The target is 3-dehydroquinate dehydratase from Dialister.

Target sequence: MSKTKIIVPLLGKNENEWEQELKELQDTSFDGLEWRADYSESPYSITAGKKAISFFKTQTDKPILVTLRTQKEGGQVVFEKEKYSSFFKHMLEQSVSSIDIEWALPLEITHSLLQQAKEKNCKVILSFHDMEHTPSTEKLVAIWKDMYVRGASVGKIACMARSKEDVHQMLYALLRTKKEIPHFPVVGISMGEIGKVTRLIGSLFDTPFTFVSGKNASAFGQLTVKEMEKYNSLFY

Starting nanobody, numbered sequentially along the chain: QVQLVESGGGLVQVGGSLRLSCVVSGSDFDSGITGWYRQAPGKRREMVADIFASGITLYAGSVKGRFTISRDNAKKTSYLQMNNVKPEDTGVYYCRLFNFDDYWGQGTQVTVSS

Here is the predicted structure of the unmutated complex.
């Protein structure tokens, strides 16, 4: 089994906070960074975004994933069609490794950004978050298939788990999806403490990466880098 | 703003066929998931079929092989072809469009008689 790559989200508002987050990661082993641009003090700002990417590149040679998470999917910004499209257009000009685009957004947005990312040799994660419920296994598989057909590099689904049955639905959807489209990388997460196991066993489904917190766990069920390092040492 | 108008409901004999249509206006139909849901008296609304913008379809187990969902993006219309209908198919059929937001029609009655 190949190792699942460890991606650490940066949730800072500005350079001072990002610098502190990166300092806390100095003695840890991780494979890339996710910039949660929705936490920035100037989300949607093209100028601030270019400055942020420039800053991150001076601090690390790790791959950078740019994410602007909307409030509907658990983030900090209200979706605004023109601003969202413009922000990512300009982030693609900064030679970032990947971008996260929300699958549920209008097709004209997602199709256009997928095409622009392809032209820039930038990988696209199509993502979907259900902050309240876990859809049926059949629905989850259908969403991953749609992400594949749209040409995503990776299909990511994260859903709130309210029961063990919800976790089972997610795990079975992962199994089904790997059987039906084995070459398409998928990430499936059951959010919350009851779903923590889904963040650990991604290698069972050839999951390309997992998201862990730096020093302190800040999300329901999220592991720290050090906790994930200990888990990986048992199996890789 | 966004309107979903169902048509084609009515009375149909067991084993017969019926075709429902849903015309969408005021929204980006081409990018969404369109579907058909139904509600029998005293029961919860349930999924019957979904069709994604990509053409991927999903059916409830109770209708698989008998019902077919399709879409015509040029006409901004979704269709539910109901074949070999059974008494348990009786209910109000609602058109749904999920396109970042969730939109519903007012419903059309389907009644299966013996």
């Amino acid at each position: 089994m190949s190792k699942t790559k460890i991606i650490v989200p940066l949730l800072g508002k500005n350079e001072n906070e990002w610098e502190q987050e990166l300092k806390e990661l100095q003695d840890t082993s991780f494979d890339g960074l996710e910039w949660r641009a929705d936490y920035s003090e100037s989300p949607y700002s093209i100028t601030a975004g270019k400055k942020a990417i420039s800053f991150f590149k001076t601090q690390t040679d790790k791959p950078i994933l740019v994410t602007l998470r909307t409030q509907k999917e658990g983030g900090q910004v209200v979706f605004e069609k023109e601003k969202y499209s413009s922000f990512f257009k300009h982030m693609l000009e900064q030679s970032v490794s990947s971008i996260d685009i929300e699958w549920a957004l209008p097709l004209e947005i997602t199709h256009s950004l997928l095409q622009q990312a392809k032209e820039k040799n930038c990988k696209v994660i199509l993502s979907f978050h259900d902050m309240e419920h876990t859809p049926s296994t059949e629905k989850l598989v259908a969403i991953w298939k749609d992400m594949y057909v749209r040409g995503a590099s990776v299909g990511k689904i994260a859903c709130m788990a309210r029961s063990k049955e919800d976790v089972h639905q997610m795990l079975y959807a992962l199994l089904r999806t790997k059987k039906e489209i084995p070459h398409f990388p998928v990430v499936g997460i059951s959010m919350g403490e009851i779903g923590k196991v889904t963040r650990l066993i991604g290698s069972l489904f050839d999951t390309p990466f997992t998201f862990v917190s730096g020093k302190n766990a800040s999300a329901f069920g999220q592991l720290t880098v050090k906790e994930m390092e200990k888990y990986n040492s048992l199996f890789y | 703003q966004v309107q979903l108008v169902e048509s084609g409901g009515g009375l149909v004999q067991v084993g017969g066929s019926l075709r429902l249509s849903c015309v969408v206006s005021g929204s980006d139909f081409d990018s969404g998931i369109t579907g058909w849901y139904r509600q029998a008296p005293g029961k919860r609304r349930e999924m019957v079929a979904d069709i994604f913008a990509s053409g991927i379809t999903l059916y409830a187990g109770s209708v698989k092989g008998r019902f077919t969902i399709s879409r015509d993006n040029a006409k901004k219309t979704s269709y539910l072809q109901m074949n070999n209908v059974k008494p348990e198919d009786t209910g109000v059929y609602y058109c749904r469009l999920f396109n970042f937001d969730d939109y519903w029609g007012q419903g059309t009655q389907v009644t299966v008689s013996s």

All structures and binding changes described here are computational predictions, not experimental observations.

## Mutant 1: F52N

The binder's F52, in CDR2, lies against target residues W103, K139, A142, I143 and D146. With F52N, computed binding goes down sharply, and the starting design remains the template, the best design so far. The mutant cannot be placed reliably on the target, probably because a small polar amide cannot cover the largely nonpolar surface under the ring.

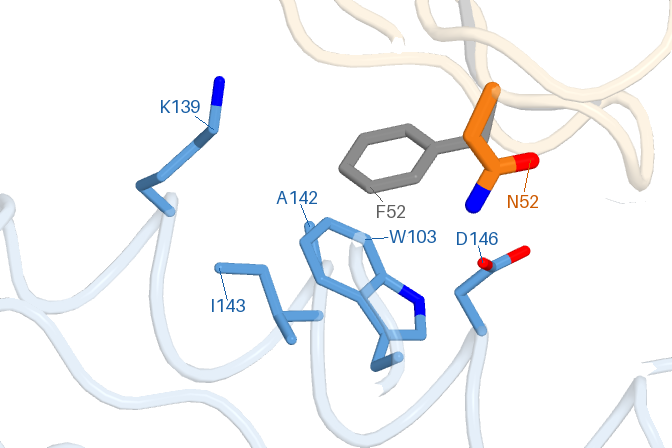
F52N overlaid on the template's pose near W103, K139, A142, I143 and D146, with the old side chain gray, the new one orange and target residues blue. Throughout, dashed lines are the polar contacts of just the one model drawn; the discussion ignores those that don't recur across predictions.

## Mutant 2: L58H

L58H replaces a CDR2 leucine that rests on the target's E138 and K139. The mutant scores far below the template, and its position on the target is uncertain. Leucine may fit the aliphatic stems of these charged residues better than a polar ring does.

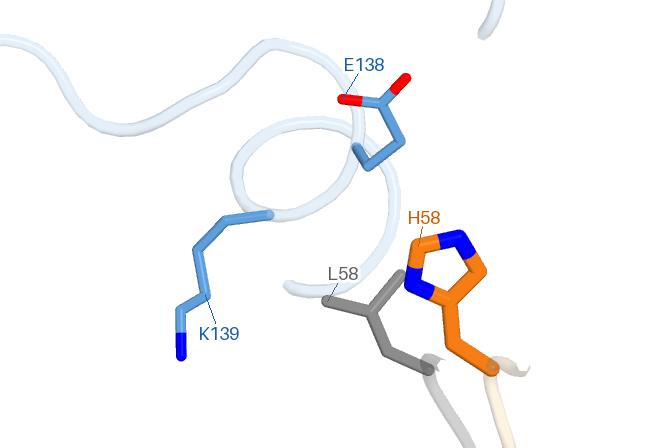
L58H beside target residues E138 and K139.

## Mutant 3: S54I

In CDR2, S54 hydrogen-bonds to the target's D146 and touches V149. S54I leaves computed binding about level and is not kept. Isoleucine contacts both residues without the hydrogen bond, so added nonpolar contact may offset the lost polar one.

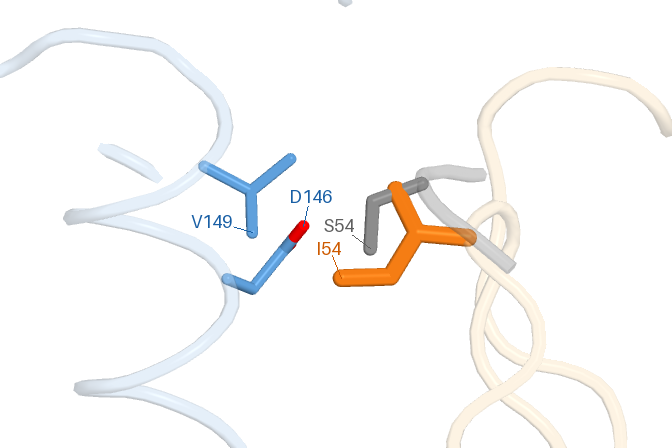
S54I beside target residues D146 and V149.

## Mutant 4: A53W, S54N and I56Y

A53W, S54N and I56Y all fall in CDR2, where A53 grazes the target's L107, S54 meets D146 and V149, and I56 lies against K145 and D146. Together they are predicted to destabilize the complex greatly. No dependable binding mode emerges. Two new aromatic side chains may crowd the loop, but no replacement can be singled out.

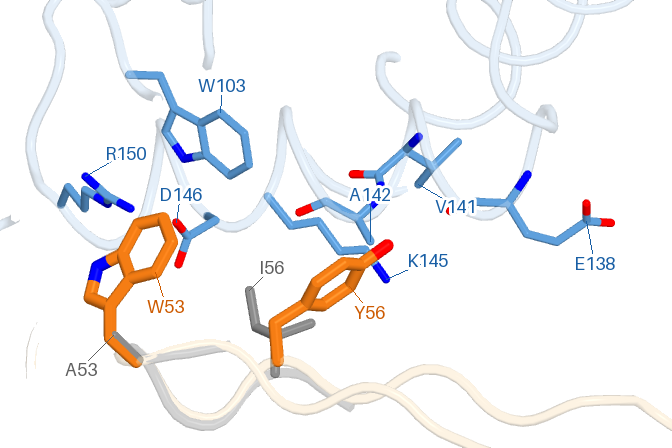
I56Y and A53W overlaid on the template's pose, with target residues including W103, A142, K145 and D146.

## Mutant 5: D30S, F52H and L58Q

D30S changes a CDR1 residue in marginal contact with the target's L107, F52H the ring between W103 and D146, and L58Q the leucine on E138 and K139. The mutant comes out far behind in the prediction, with no trustworthy placement. Polar side chains at binder positions 52 and 58 are a plausible cause, given mutants 1 and 2.

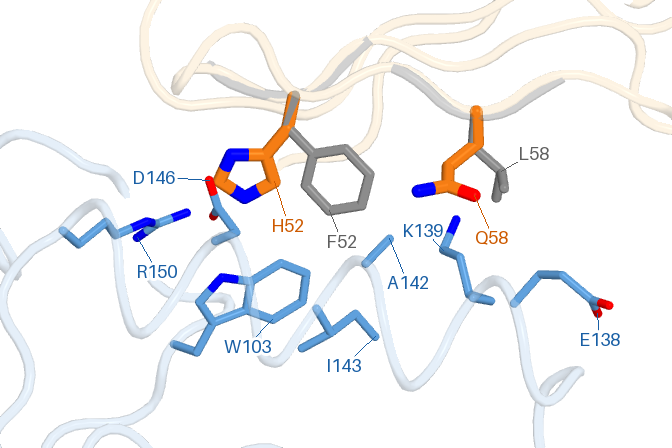
F52H and L58Q overlaid on the template's pose, with target residues including W103, E138, K139 and D146.

## Mutant 6: D50I, S54N and F100G

This mutant combines D50I, S54N and F100G. In CDR2, D50 forms a salt bridge with the target's K139, and S54 bonds to D146. In CDR3, F100 lies against the target's K72, F79 and L105, while its backbone hydrogen-bonds to K72 and A104. Computed binding goes down steeply, and the new contacts cannot be assigned. Losing both a charge pair and an aromatic ring may explain this, although the effects are not separable.

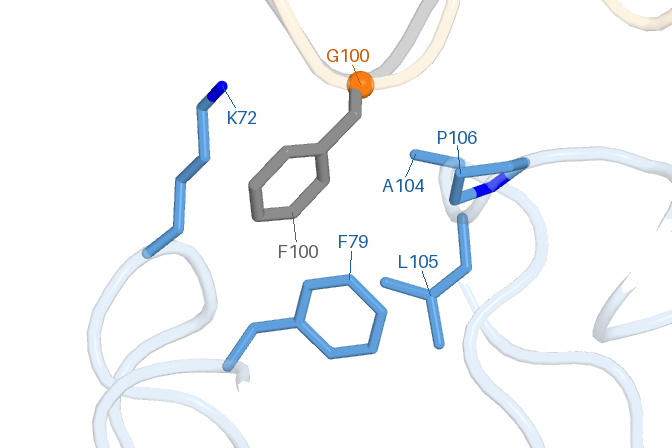
F100G overlaid on the template's pose near target residues K72, F79, A104, L105 and P106.

## Mutant 7: F100Y

F100Y adds a hydroxyl to the CDR3 ring that meets the target's K72, F79 and L105. The mutant comes out far ahead in the prediction and becomes the template. Y100 keeps these neighbours and the backbone bond to K72, while its bond to A104 and the contact of binder S54 with V149 disappear. The hydroxyl may suit a partly exposed site, but the contacts do not explain the gain.

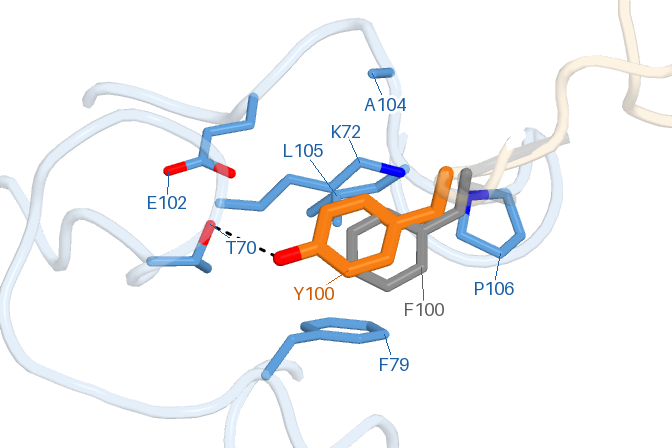
F100Y among target residues including K72, F79, A104 and L105.

## Mutant 8: D50E, F52L and N99F

D50E lengthens the partner of the target's K139, F52L replaces the ring between W103 and D146, and N99F changes a CDR3 residue that skims P106. The combination scores far below the template. E50 keeps the salt bridge and F99 rests on P106, but L52 reaches only A142 and D146. The binder's Y100 also gains contact with T70 and loses its bond to K72. Reduced coverage at position 52 is a likely contributor, though it is not tested alone.

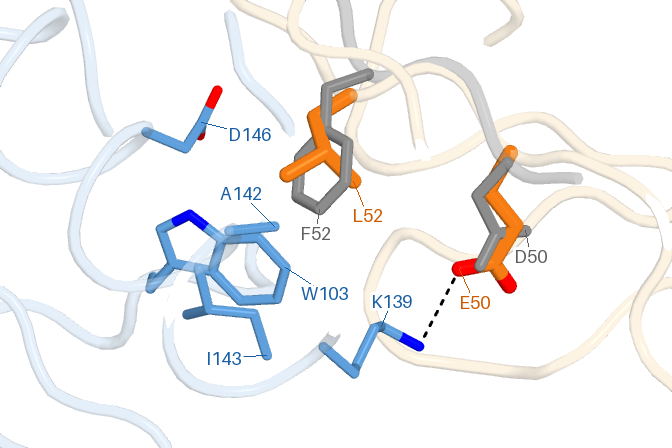
F52L and D50E with target residues W103, K139, A142, I143 and D146.

## Mutant 9: S54D

S54D puts a carboxylate in place of the hydroxyl that bonds to the target's D146. It is predicted to destabilize the complex severely, and the interface is left ill defined. Since isoleucine is tolerated here, repulsion from D146 is a likelier cause than loss of the hydrogen bond.

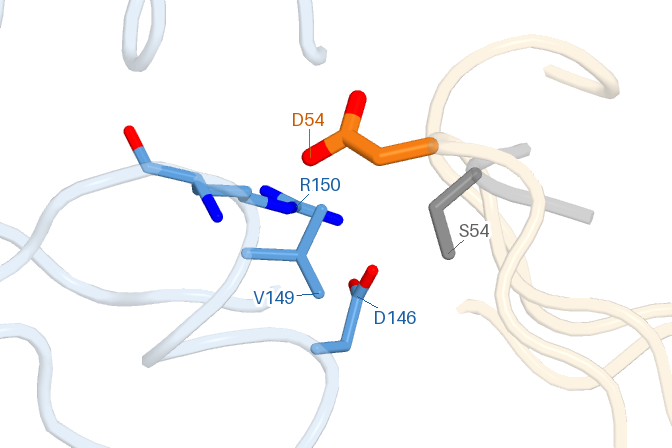
S54D near target residues D146, V149 and R150.

## Mutant 10: I56K

The binder's I56 lies along a target helix at K145 and D146. With I56K, computed binding goes down markedly, and no reliable arrangement is found. Lysine probably gives up compact nonpolar contact while bringing a positive charge near K145.

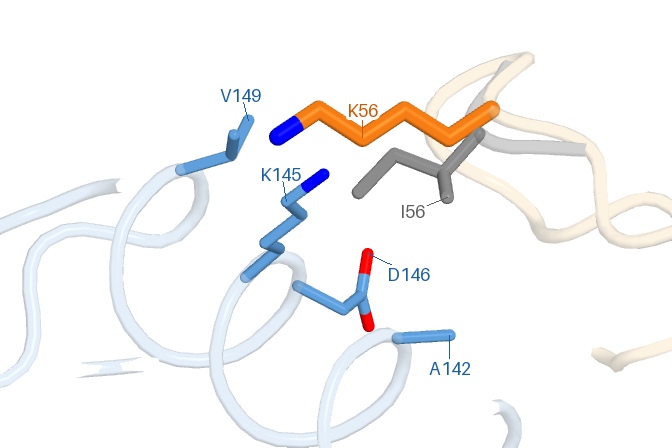
I56K overlaid on the template's pose near target residues A142, K145, D146 and V149.

## Mutant 11: I56T, L58P and Y100F

I56T and L58P alter the residues resting on the target's K145 and D146 and on E138 and K139, respectively, while Y100F restores the original ring beside K72, F79 and L105. The mutant comes out far behind in the prediction, its placement unresolved. The reversion undoes an earlier gain, and proline may also distort the strand carrying position 58.

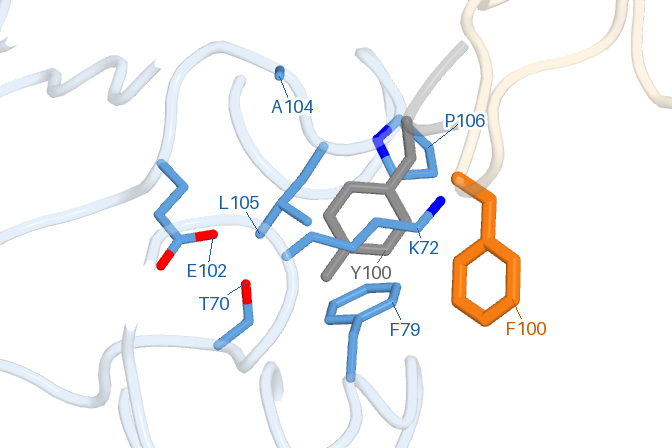
Y100F among target residues including K72, F79, A104 and L105.

## Mutant 12: S31L

S31L enlarges a CDR1 residue that sits against the target's L107. The mutant scores above the template and takes its place, carrying F100Y with it. L31 only brushes L107 in this model. A nonpolar side chain may suit that neighbour, but so slight a contact does not account for the gain.

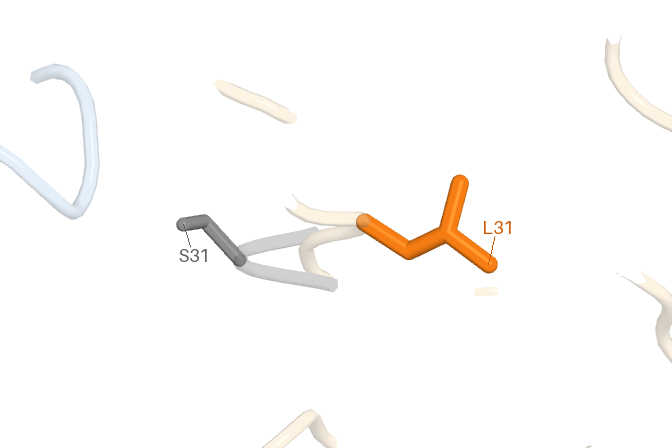
S31L with the previous binder overlaid on the new pose, and no target residue near enough to be drawn.

## Mutant 13: I33E

I33E introduces a charge where CDR1 touches the target's W103. The mutant comes out about even in the prediction, and I33 is retained. E33 forms a salt bridge with the target's K139 instead, while binder A53 gains contact with L107 and binder I56 loses contact with D146. The charge pair appears to compensate for the lost nonpolar contact.

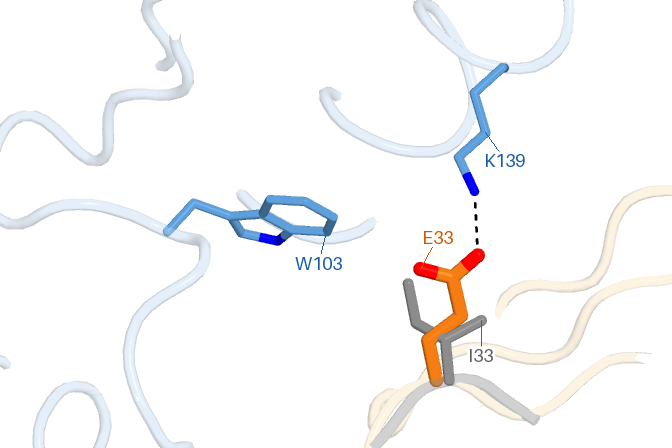
I33E with target residues W103 and K139.

## Mutant 14: S54T, L58A and F98Y

S54T, L58A and F98Y are made together. In the current template, S54 bonds to the target's D146 and touches V149, L58 meets E138, K139 and A142, and F98 in CDR3 rests on A104. Computed binding goes up, and all three replacements enter the template.

T54 keeps the serine's contacts and also reaches R150, A58 touches only K139, and Y98 adds a hydrogen bond to the backbone of A104. Elsewhere in the binder, N99 settles against P106, Y100 loses its bond to K72, and framework K64 approaches the like charge of the target's R176. The additions at positions 54 and 98 may outweigh the losses, but individual contributions are unknown.

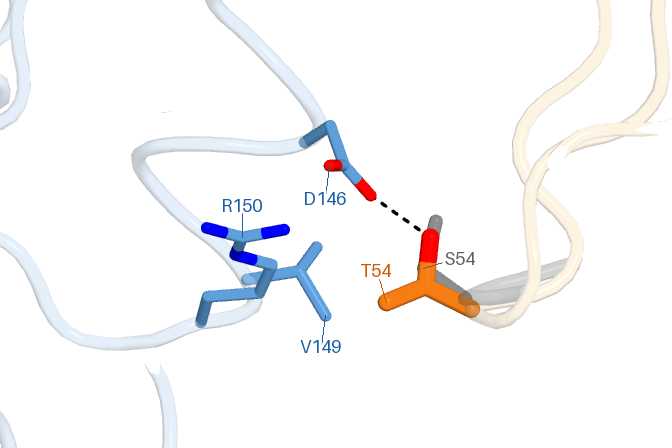
S54T with target residues D146, V149 and R150.

## Mutant 15: F52Y

F52Y adds a hydroxyl to the ring that now contacts the target's W103, A142, I143 and D146. The mutant scores below the template and is set aside. Y52 no longer touches I143, and the binder's N99 loses both its contact with P106 and its hydrogen bond to the L107 backbone. The hydroxyl may fit poorly in this nonpolar site and shift the binder.

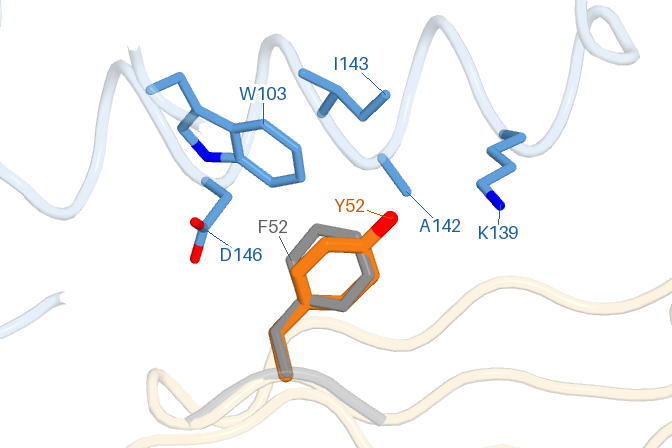
F52Y with target residues W103, K139, A142, I143 and D146.

## The resulting design

The best design carries S31L, S54T, L58A, F98Y and F100Y. It comes out far ahead of the starting nanobody in the prediction, and its interface is modelled with confidence.

Final sequence: QVQLVESGGGLVQVGGSLRLSCVVSGSDFDLGITGWYRQAPGKRREMVADIFATGITAYAGSVKGRFTISRDNAKKTSYLQMNNVKPEDTGVYYCRLYNYDDYWGQGTQVTVSS

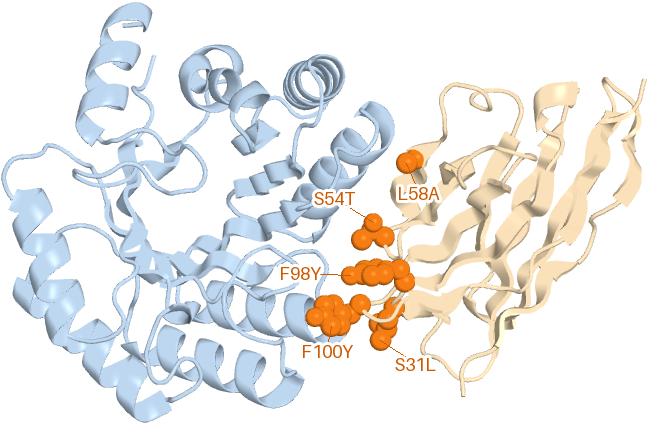
The whole final complex, with the target pale blue, the binder pale orange and side chains that differ from the start as orange spheres.

The predictions favor a binder that sets aromatic rings on two parts of the target. In CDR2, phenylalanine is preferred at position 52, between the target's W103 and the helix bearing A142, I143 and D146. In CDR3, tyrosine is preferred at position 100, against K72, F79, L105 and P106, and gives the largest predicted gain from a single replacement. Beside it, the binder's Y98 and N99 supply hydrogen bonds to A104, L107 and E108.

Around these rings, the favored binder has leucine at 31 near L107, an acid at 50 paired with K139, and isoleucine at 56 along the helix. Position 54 suits an uncharged residue such as threonine or serine, which can bond to D146, although isoleucine is tolerated. Position 33 accepts isoleucine or glutamate, and position 58 accepts leucine or, in the combination tested, alanine.

The predictions argue against asparagine or even tyrosine at 52, a negative charge at 54, lysine at 56 and histidine at 58. Added aromatic bulk at 53 and 56, proline at 58 and glycine at 100 are also suspect, though each is tested only alongside other replacements.